# Nanobody mutants against a Parcubacteria acylphosphatase

The target is an acylphosphatase from the Parcubacteria group, possibly a single domain of it.

Target sequence: MGAAKRLVARVYGEVQGVSFRSFVAKKAWELGLTGFVRNETDGTVYLEAEGEEEKLEDLVAACREGNPYARIRDVRTELGETLKKFEGFTIA

Starting nanobody, numbered sequentially along the chain: QVQLQESGGGVVGPGGSLRLACAFSGRVSFIRSAAWFRQTPGEERDFVAAIDGSGGSTSYGDFVEGRFTITRDNAKNTVNLQMNFLKPEDTADYYCAAQALDDNGRRNNYWGQGTQVTVSS

Predicted complex (target, then binder):
Amino acid sequence: MGAAKRLVARVYGEVQGVSFRSFVAKKAWELGLTGFVRNETDGTVYLEAEGEEEKLEDLVAACREGNPYARIRDVRTELGETLKKFEGFTIA
Amino acid sequence: QVQLQESGGGVVGPGGSLRLACAFSGRVSFIRSAAWFRQTPGEERDFVAAIDGSGGSTSYGDFVEGRFTITRDNAKNTVNLQMNFLKPEDTADYYCAAQALDDNGRRNNYWGQGTQVTVSS
């Protein structure tokens, strides 16, 4: 079994008020990832996710593609090995 | 191996209430989180609500607007969705999902077959 990793990501663009957090939560659940996603006061969406690195890469790809209503300008990511051990995936 | 069975769907007028239940069977002690999703024809599934671990943390999709409540009953191995103030746009197939650990400690998704909710005037 592969070691779990922790992704930290920030999504830039027209990403608030367009059901983007629900889109992220759906994808994270489908990929078996834990963590959370939230809107930030600067207009970005912030998320942390934990699980297999391949699945985390799939989540990042989904964020870059976006849902039909979002306009994604950039997705900035960091990947690390220090886990917070989230129990599930939530919208904060 | 976890099996999920939804119940409680049906037809209700606008402003009405329904309570959906999702019963878990099989390796229920390995379930780490549960959720409800919904789907209308021609669209992807939408996130409705999720509940973590022993029921301490919940979250809801934006369209819920405080109208739905997810709860977990560990004694009955169920997760329930109380839906109040229903609107025609809430009409959809509602799916229960669970994330559970397999024998190797990996999380897997398990889905029910869905239960139809119809809100009509």

Nothing here is measured: all structures and effects on binding are computed predictions.

## CDR1, CDR2 and the middle of CDR3

Per the model, changing the binder's alanine 35 to phenylalanine, serine 59 to aspartate and arginine 106 to tyrosine probably lowers affinity sharply. In the parent, Ala35 rests against target Trp29, Ser59 hydrogen-bonds to the backbone of target Ile91, and Arg106 grazes target Glu52. The mutant cannot be placed reliably on the target, so crowding at Trp29 is only one possible cause.

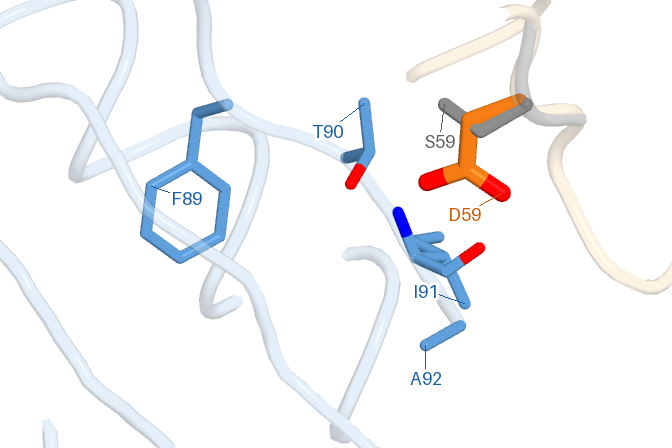
Serine 59 to aspartate, laid onto the parent's pose near target Thr90 and Ile91, with the old side chain gray, the new one orange and target residues blue. Dashes in these pictures mark polar contacts in a single prediction; the text goes by what most predictions agree on, which may be fewer bonds.

Here arginine 32 to tyrosine, alanine 35 to serine and arginine 106 to glutamine are examined together. Predicted binding is greatly diminished, and the binding mode is uncertain. The parent's arginines only skim target Glu87 and Glu52. Serine puts a hydroxyl where a methyl group met target Trp29, but its effect cannot be separated from the others.

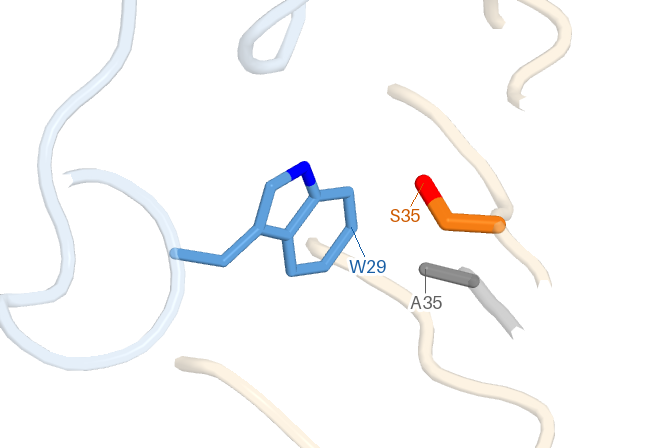
Alanine 35 to serine beside target Trp29.

The glycine 105 to serine replacement is predicted to leave affinity about the same. Gly105 brushes target Met1, and serine makes no lasting contact, which suggests a peripheral position. The starting design remains the parent.

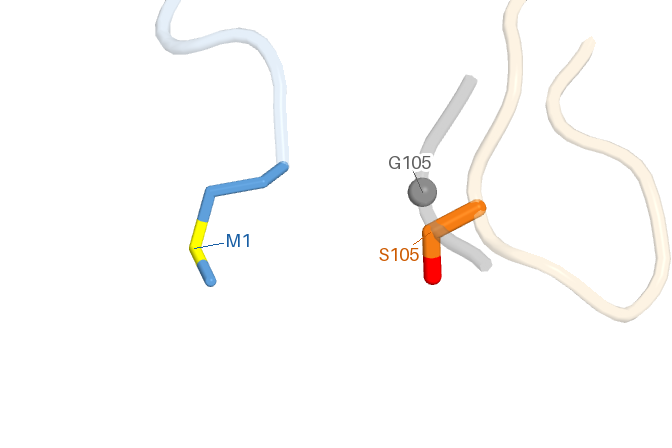
Glycine 105 to serine near target Met1.

## The base of CDR3 and neighbouring loops

Per the model, combining serine 33 to proline, alanine 35 to tyrosine and asparagine 109 to leucine probably weakens binding severely. All three original residues touch target Trp29, and no dependable pose emerges for the mutant. Proline restricts the backbone and tyrosine needs far more room than alanine, but no single replacement can be blamed.

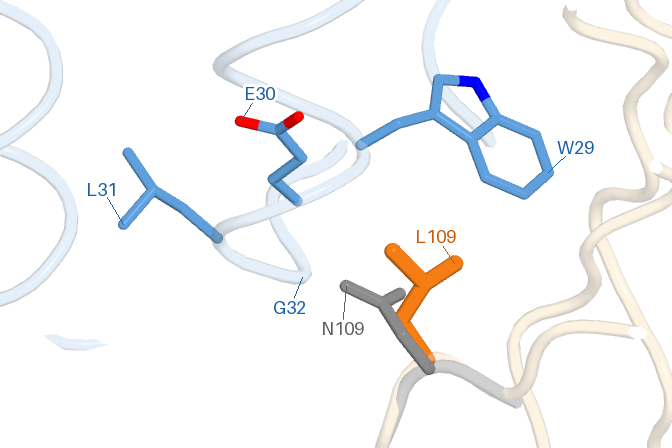
Asparagine 109 to leucine, laid onto the parent's pose beside target Trp29 and Glu30.

Here asparagine 109 to leucine is examined alone. Predicted binding is enhanced, and this mutant becomes the parent. Asn109 hydrogen-bonds to the backbone of target Trp29 and Glu30, whereas leucine lies against both residues. The binder's Asp62 also gains a backbone hydrogen bond with target Ser22. Nonpolar contact seems worth more at 109 than the lost polar bonds, and the preceding setback probably arose at 33 or 35.

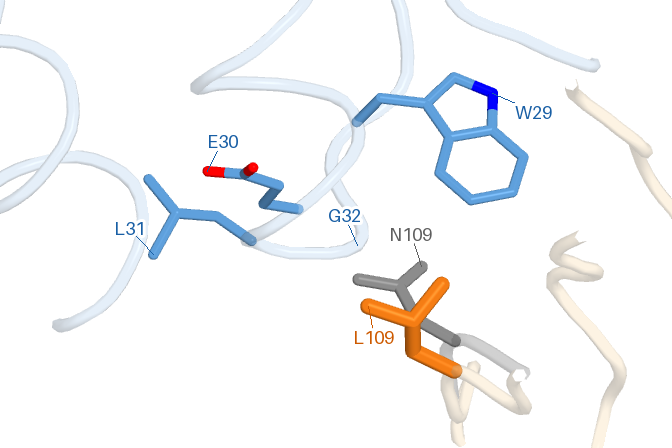
Asparagine 109 to leucine beside target Trp29 and Glu30.

The mutant combining arginine 32 to phenylalanine, serine 57 to alanine and serine 59 to aspartate is expected to lose much affinity. Its position on the target is unresolved. Arg32 and Ser57 make only glancing contacts, with target Glu87 and Thr90. Aspartate lacks the hydroxyl with which Ser59 can donate a hydrogen bond to the target backbone, a plausible but untested cause.

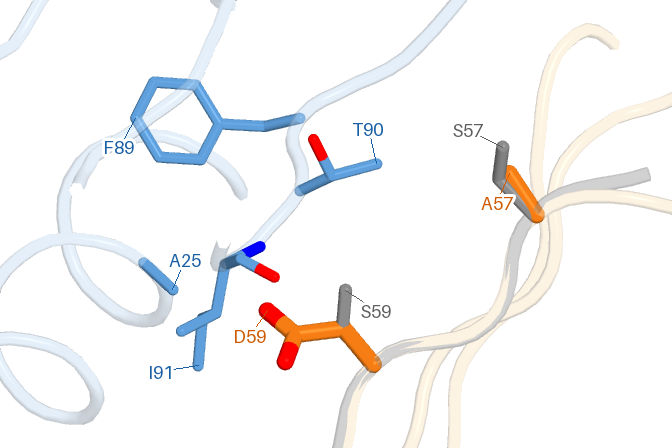
Serine 59 to aspartate and serine 57 to alanine, laid onto the parent's pose near target Thr90 and Ile91.

Per the model, glutamine 99 to histidine probably lowers affinity. Histidine keeps glutamine's packing and backbone hydrogen bond at target Trp29, and also reaches target Glu30. The binder shifts, however: its Ser33 leaves Trp29 and its Ser59 loses hold of target Ile91. These losses may outweigh the local gain.

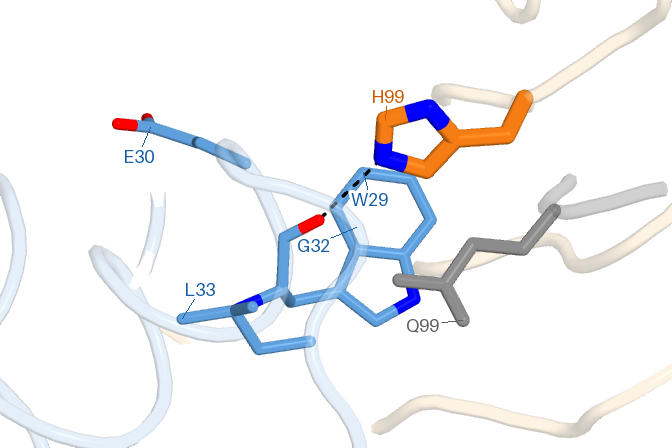
Glutamine 99 to histidine beside target Trp29 and Glu30.

Here serine 33 to alanine, aspartate 52 to threonine and leucine 109 to phenylalanine are examined together. Predicted binding is greatly enhanced, and all three pass into the new parent. Ala33 stays against target Trp29, Thr52 settles onto target Gly88, which aspartate only grazed, and Phe109 offers a broader surface to target Trp29 and Glu30.

The framework engages further too, with binder Glu43 hydrogen-bonding to target Tyr69, Arg45 lying against target Lys26, and Phe47 making a backbone hydrogen bond with target Ser22 as Asp62 loses its own. Binder Ser59 gives up its packing against target Ile91. This mutant alone cannot apportion the credit.

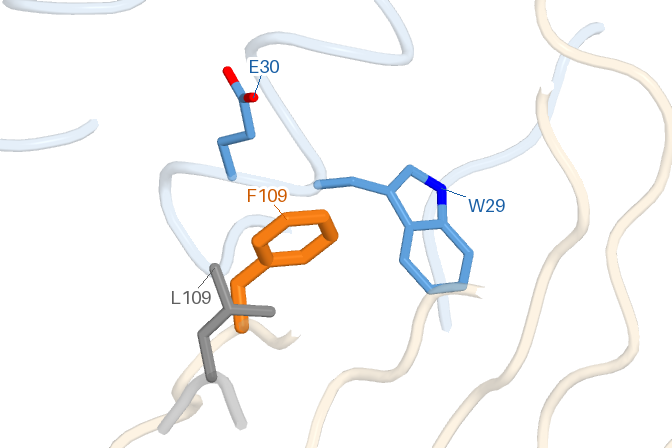
Leucine 109 to phenylalanine beside target Trp29 and Glu30.

## Around target Trp29, Gly88 and Glu52

The alanine 33 to serine reversion is predicted to compromise affinity, so alanine contributes in its own right and is retained. Both residues touch target Trp29, and the contacts do not explain the difference. A methyl group may simply suit the indole ring better than a hydroxyl that must shed water.

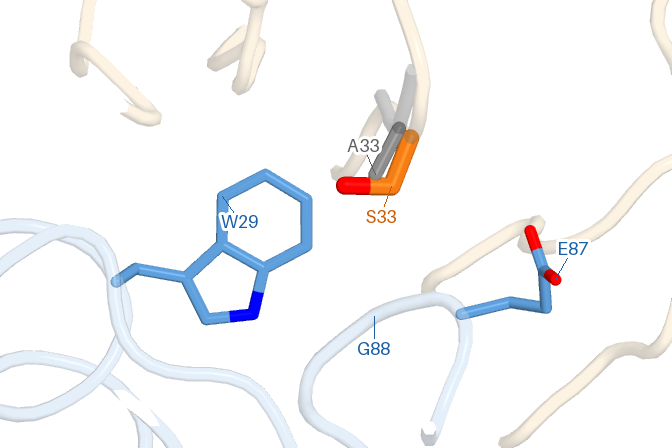
Alanine 33 to serine near target Trp29 and Gly88.

Per the model, glutamine 99 to aspartate probably reduces affinity. In this parent, Gln99 hydrogen-bonds to the backbone of target Trp29 and Leu33. The shorter, charged aspartate still touches Trp29 but bonds to target Gly88 instead. Binder Arg32 and Asp46 gain contacts, while Ala33 loses target Trp29, Thr52 loses Gly88 and Glu43 loses target Tyr69, apparently a poor exchange.

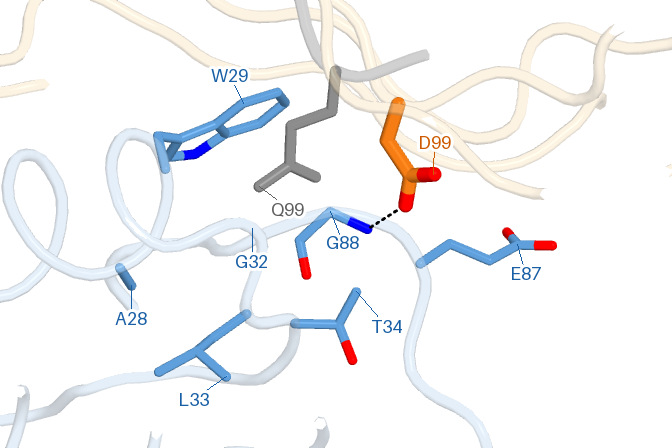
Glutamine 99 to aspartate among target Trp29, Leu33 and Gly88.

Here threonine 52 to tyrosine, glycine 53 to tyrosine and phenylalanine 109 to lysine are examined together. Predicted binding is greatly diminished. Tyr52 spreads over target Trp29, Gly88 and Phe89, but Tyr53 finds no stable partner and Lys109 largely withdraws from target Trp29 and Glu30. The binder moves, and its Phe37 and Arg45 leave target Lys26. Added bulk and the loss of the ring at 109 may both contribute.

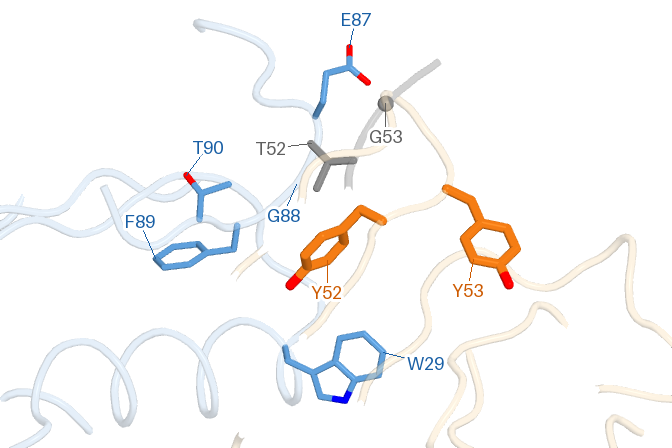
Threonine 52 to tyrosine and glycine 53 to tyrosine near target Trp29, Glu87, Gly88 and Phe89.

The arginine 106 to asparagine replacement is predicted to spare affinity, and the parent is kept. Arg106 by now forms a salt bridge with target Glu52, whereas asparagine only skims that residue and target Met1. The bridge seems to add little, as is common for ion pairs exposed to water.

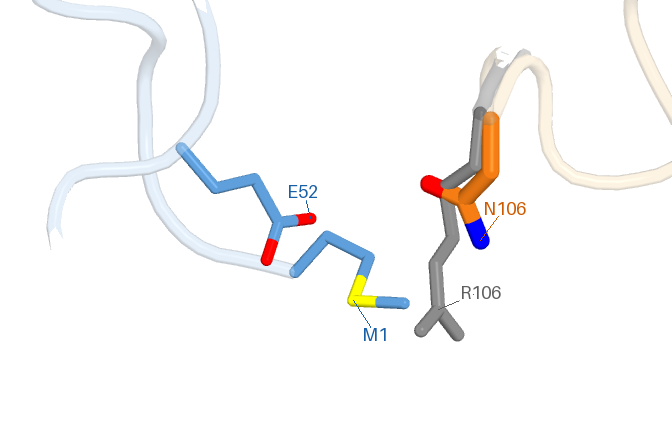
Arginine 106 to asparagine near target Met1 and Glu52.

Per the model, alanine 33 to glutamine probably lowers affinity sharply. Glutamine hydrogen-bonds to target Trp29 and the backbone of target Phe89, and reaches target Gly88. Yet binder Thr52 loses Gly88, Phe47 loses its bond with target Ser22, and Trp111 leaves target Lys26. Taken with the serine result, this suggests a site for a small nonpolar residue, whatever bonds a larger one can make.

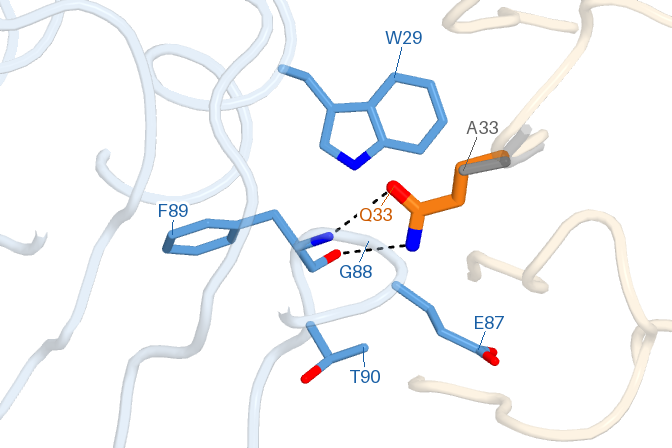
Alanine 33 to glutamine among target Trp29, Gly88 and Phe89.

Here arginine 106 to histidine is examined. Predicted binding is essentially unaffected, and arginine stays. Histidine trades the salt bridge with target Glu52 for packing against target Met1, again suggesting that the charge pair is dispensable.

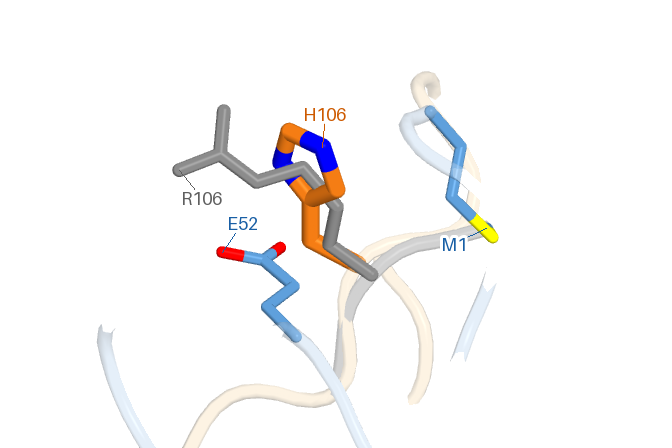
Arginine 106 to histidine near target Met1 and Glu52.

## The flanks of CDR3, with CDR2

The phenylalanine 109 to asparagine replacement is predicted to compromise affinity severely. Asparagine hydrogen-bonds to the backbone of target Trp29 but gives up the ring's packing on Trp29 and Glu30. Binder Glu43, Phe47 and Thr52 also lose contacts, so the large nonpolar residue may help seat the whole interface.

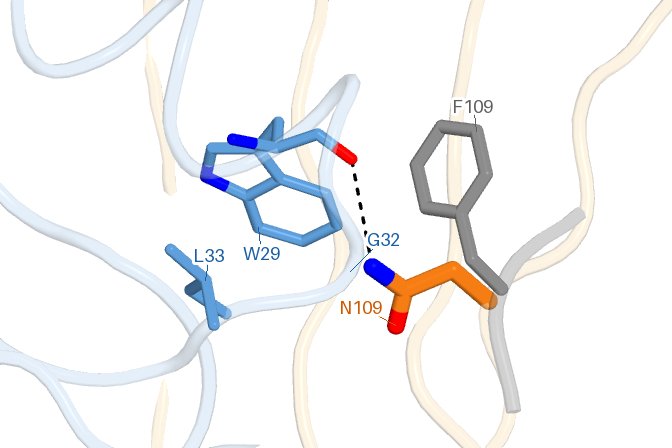
Phenylalanine 109 to asparagine near target Trp29 and Gly32, with the parent laid onto the mutant's pose.

Per the model, combining serine 54 to glycine, serine 59 to aspartate and glutamine 99 to arginine probably weakens binding greatly. Position 54 stays marginal to target Glu87. Asp59 touches target Ile91 but lacks serine's bond to its backbone, and Arg99 abandons target Trp29 for target Thr34 and the Glu87 backbone. Binder Glu43, Thr52 and Arg106 lose their partners, despite new packing elsewhere. Either charged replacement could be responsible.

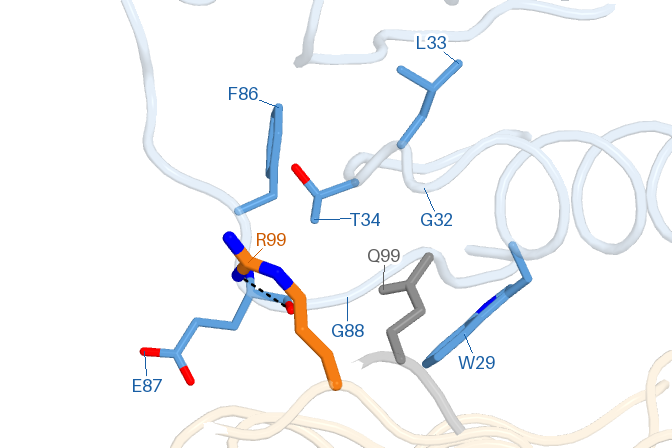
Glutamine 99 to arginine among target Trp29, Thr34 and Glu87.

Here glutamine 99 to histidine is examined again, on the parent carrying Ala33, Thr52 and Phe109. Predicted binding is enhanced, and histidine is carried forward. It keeps the packing and backbone hydrogen bond at target Trp29, drops the bond to target Leu33 and lies against target Gly32. Unlike the earlier histidine mutant, this one holds its pose and its other contacts, so the ring's value seems to depend on its neighbours.

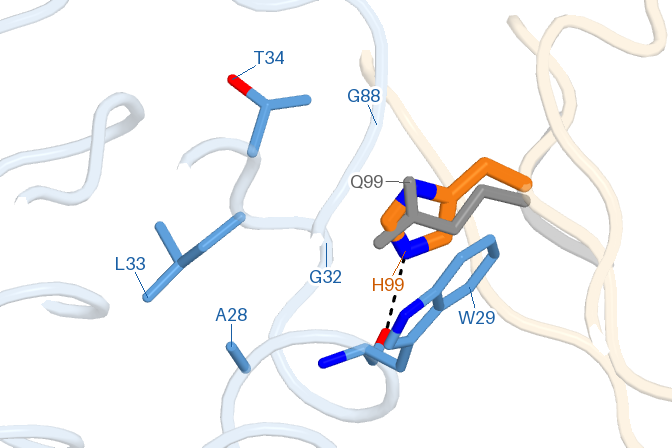
Glutamine 99 to histidine beside target Trp29, Gly32 and Leu33.

The phenylalanine 109 to asparagine replacement, repeated alongside His99, is predicted to cost much affinity. A hydrogen bond to the backbone of target Glu30 replaces the ring's packing. Binder His99 loses its bond to target Trp29, Glu43 leaves target Tyr69 and Trp111 leaves target Lys26. New bonds from binder Arg32 and Gly53 to target Glu87 apparently do not compensate.

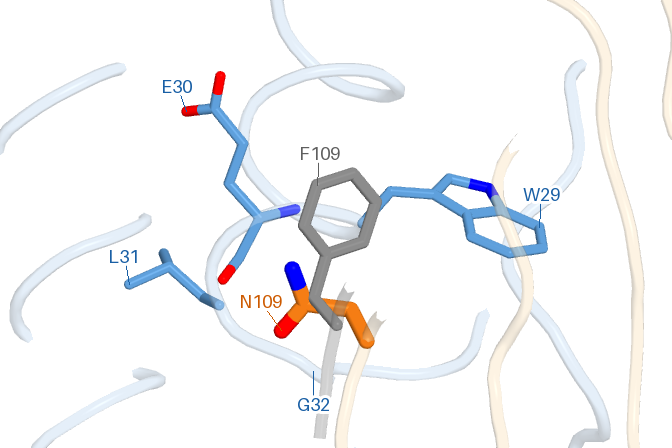
Phenylalanine 109 to asparagine beside target Trp29 and Glu30.

Per the model, alanine 50 to tyrosine probably lowers affinity markedly. Ala50 only brushes target Trp29 and Phe89, while tyrosine presses on target Trp29, Gly88 and Thr90 and bonds to the Gly88 backbone. However, binder Ala33 leaves Trp29, Phe47 stops packing against target Ser22, and Glu43 loses target Tyr69. The large ring may wedge the surfaces apart.

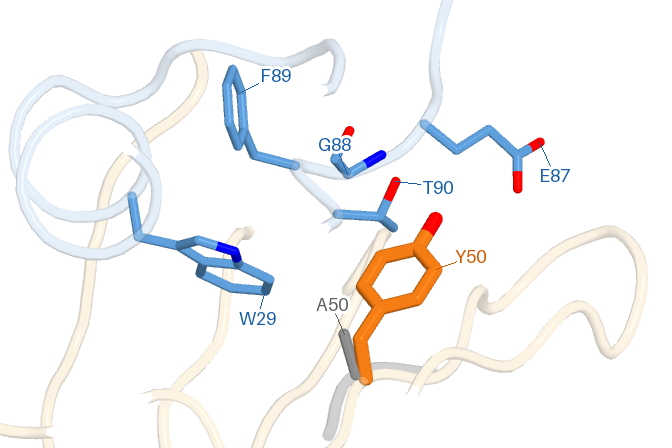
Alanine 50 to tyrosine among target Trp29, Gly88 and Thr90.

## The assembled interface

The best design overall carries serine 33 to alanine, aspartate 52 to threonine, glutamine 99 to histidine and asparagine 109 to phenylalanine. Its interface is modelled with confidence, and it is predicted to bind far better than the starting nanobody.

Final sequence: QVQLQESGGGVVGPGGSLRLACAFSGRVSFIRAAAWFRQTPGEERDFVAAITGSGGSTSYGDFVEGRFTITRDNAKNTVNLQMNFLKPEDTADYYCAAHALDDNGRRNFYWGQGTQVTVSS

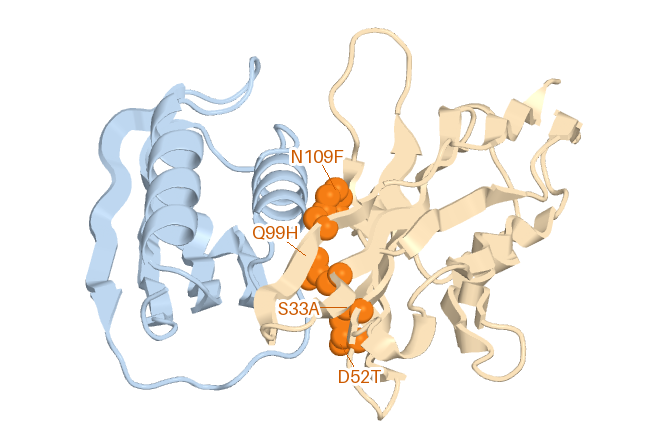
The final complex, with the target pale blue, the binder pale orange and side chains that differ from the start as orange spheres.

The predictions favor a binder that encloses target Trp29, here with Ala33, Ala35, Phe37, His99 and Phe109. Position 109 wants a large nonpolar side chain, while 33 and 50 do best as alanine. Alanine also seems prudent at 35, though it is never varied alone. Position 99 suits a residue that both packs against Trp29 and bonds to its backbone, with histidine preferred only once Ala33, Thr52 and Phe109 are present.

Around this centre, binder Thr52 meets target Glu87 and Gly88, and Ser59 bonds to the backbone of target Ile91. The framework residues Phe37, Arg45, Phe47 and Trp111 cover the target helix from Ser22 to Glu30, while Asp62 pairs with target Arg21 and Glu43 with target Tyr69. Binder positions 105 and 106 tolerate the single replacements tried.

The predictions disfavor asparagine at 109, polar or bulky residues at 33, tyrosine at 50 and aspartate at 99. Aspartate at 59 is suspect, although seen only in combinations. Above all, they argue against new contacts gained at the expense of the fit around target Trp29 and along its helix.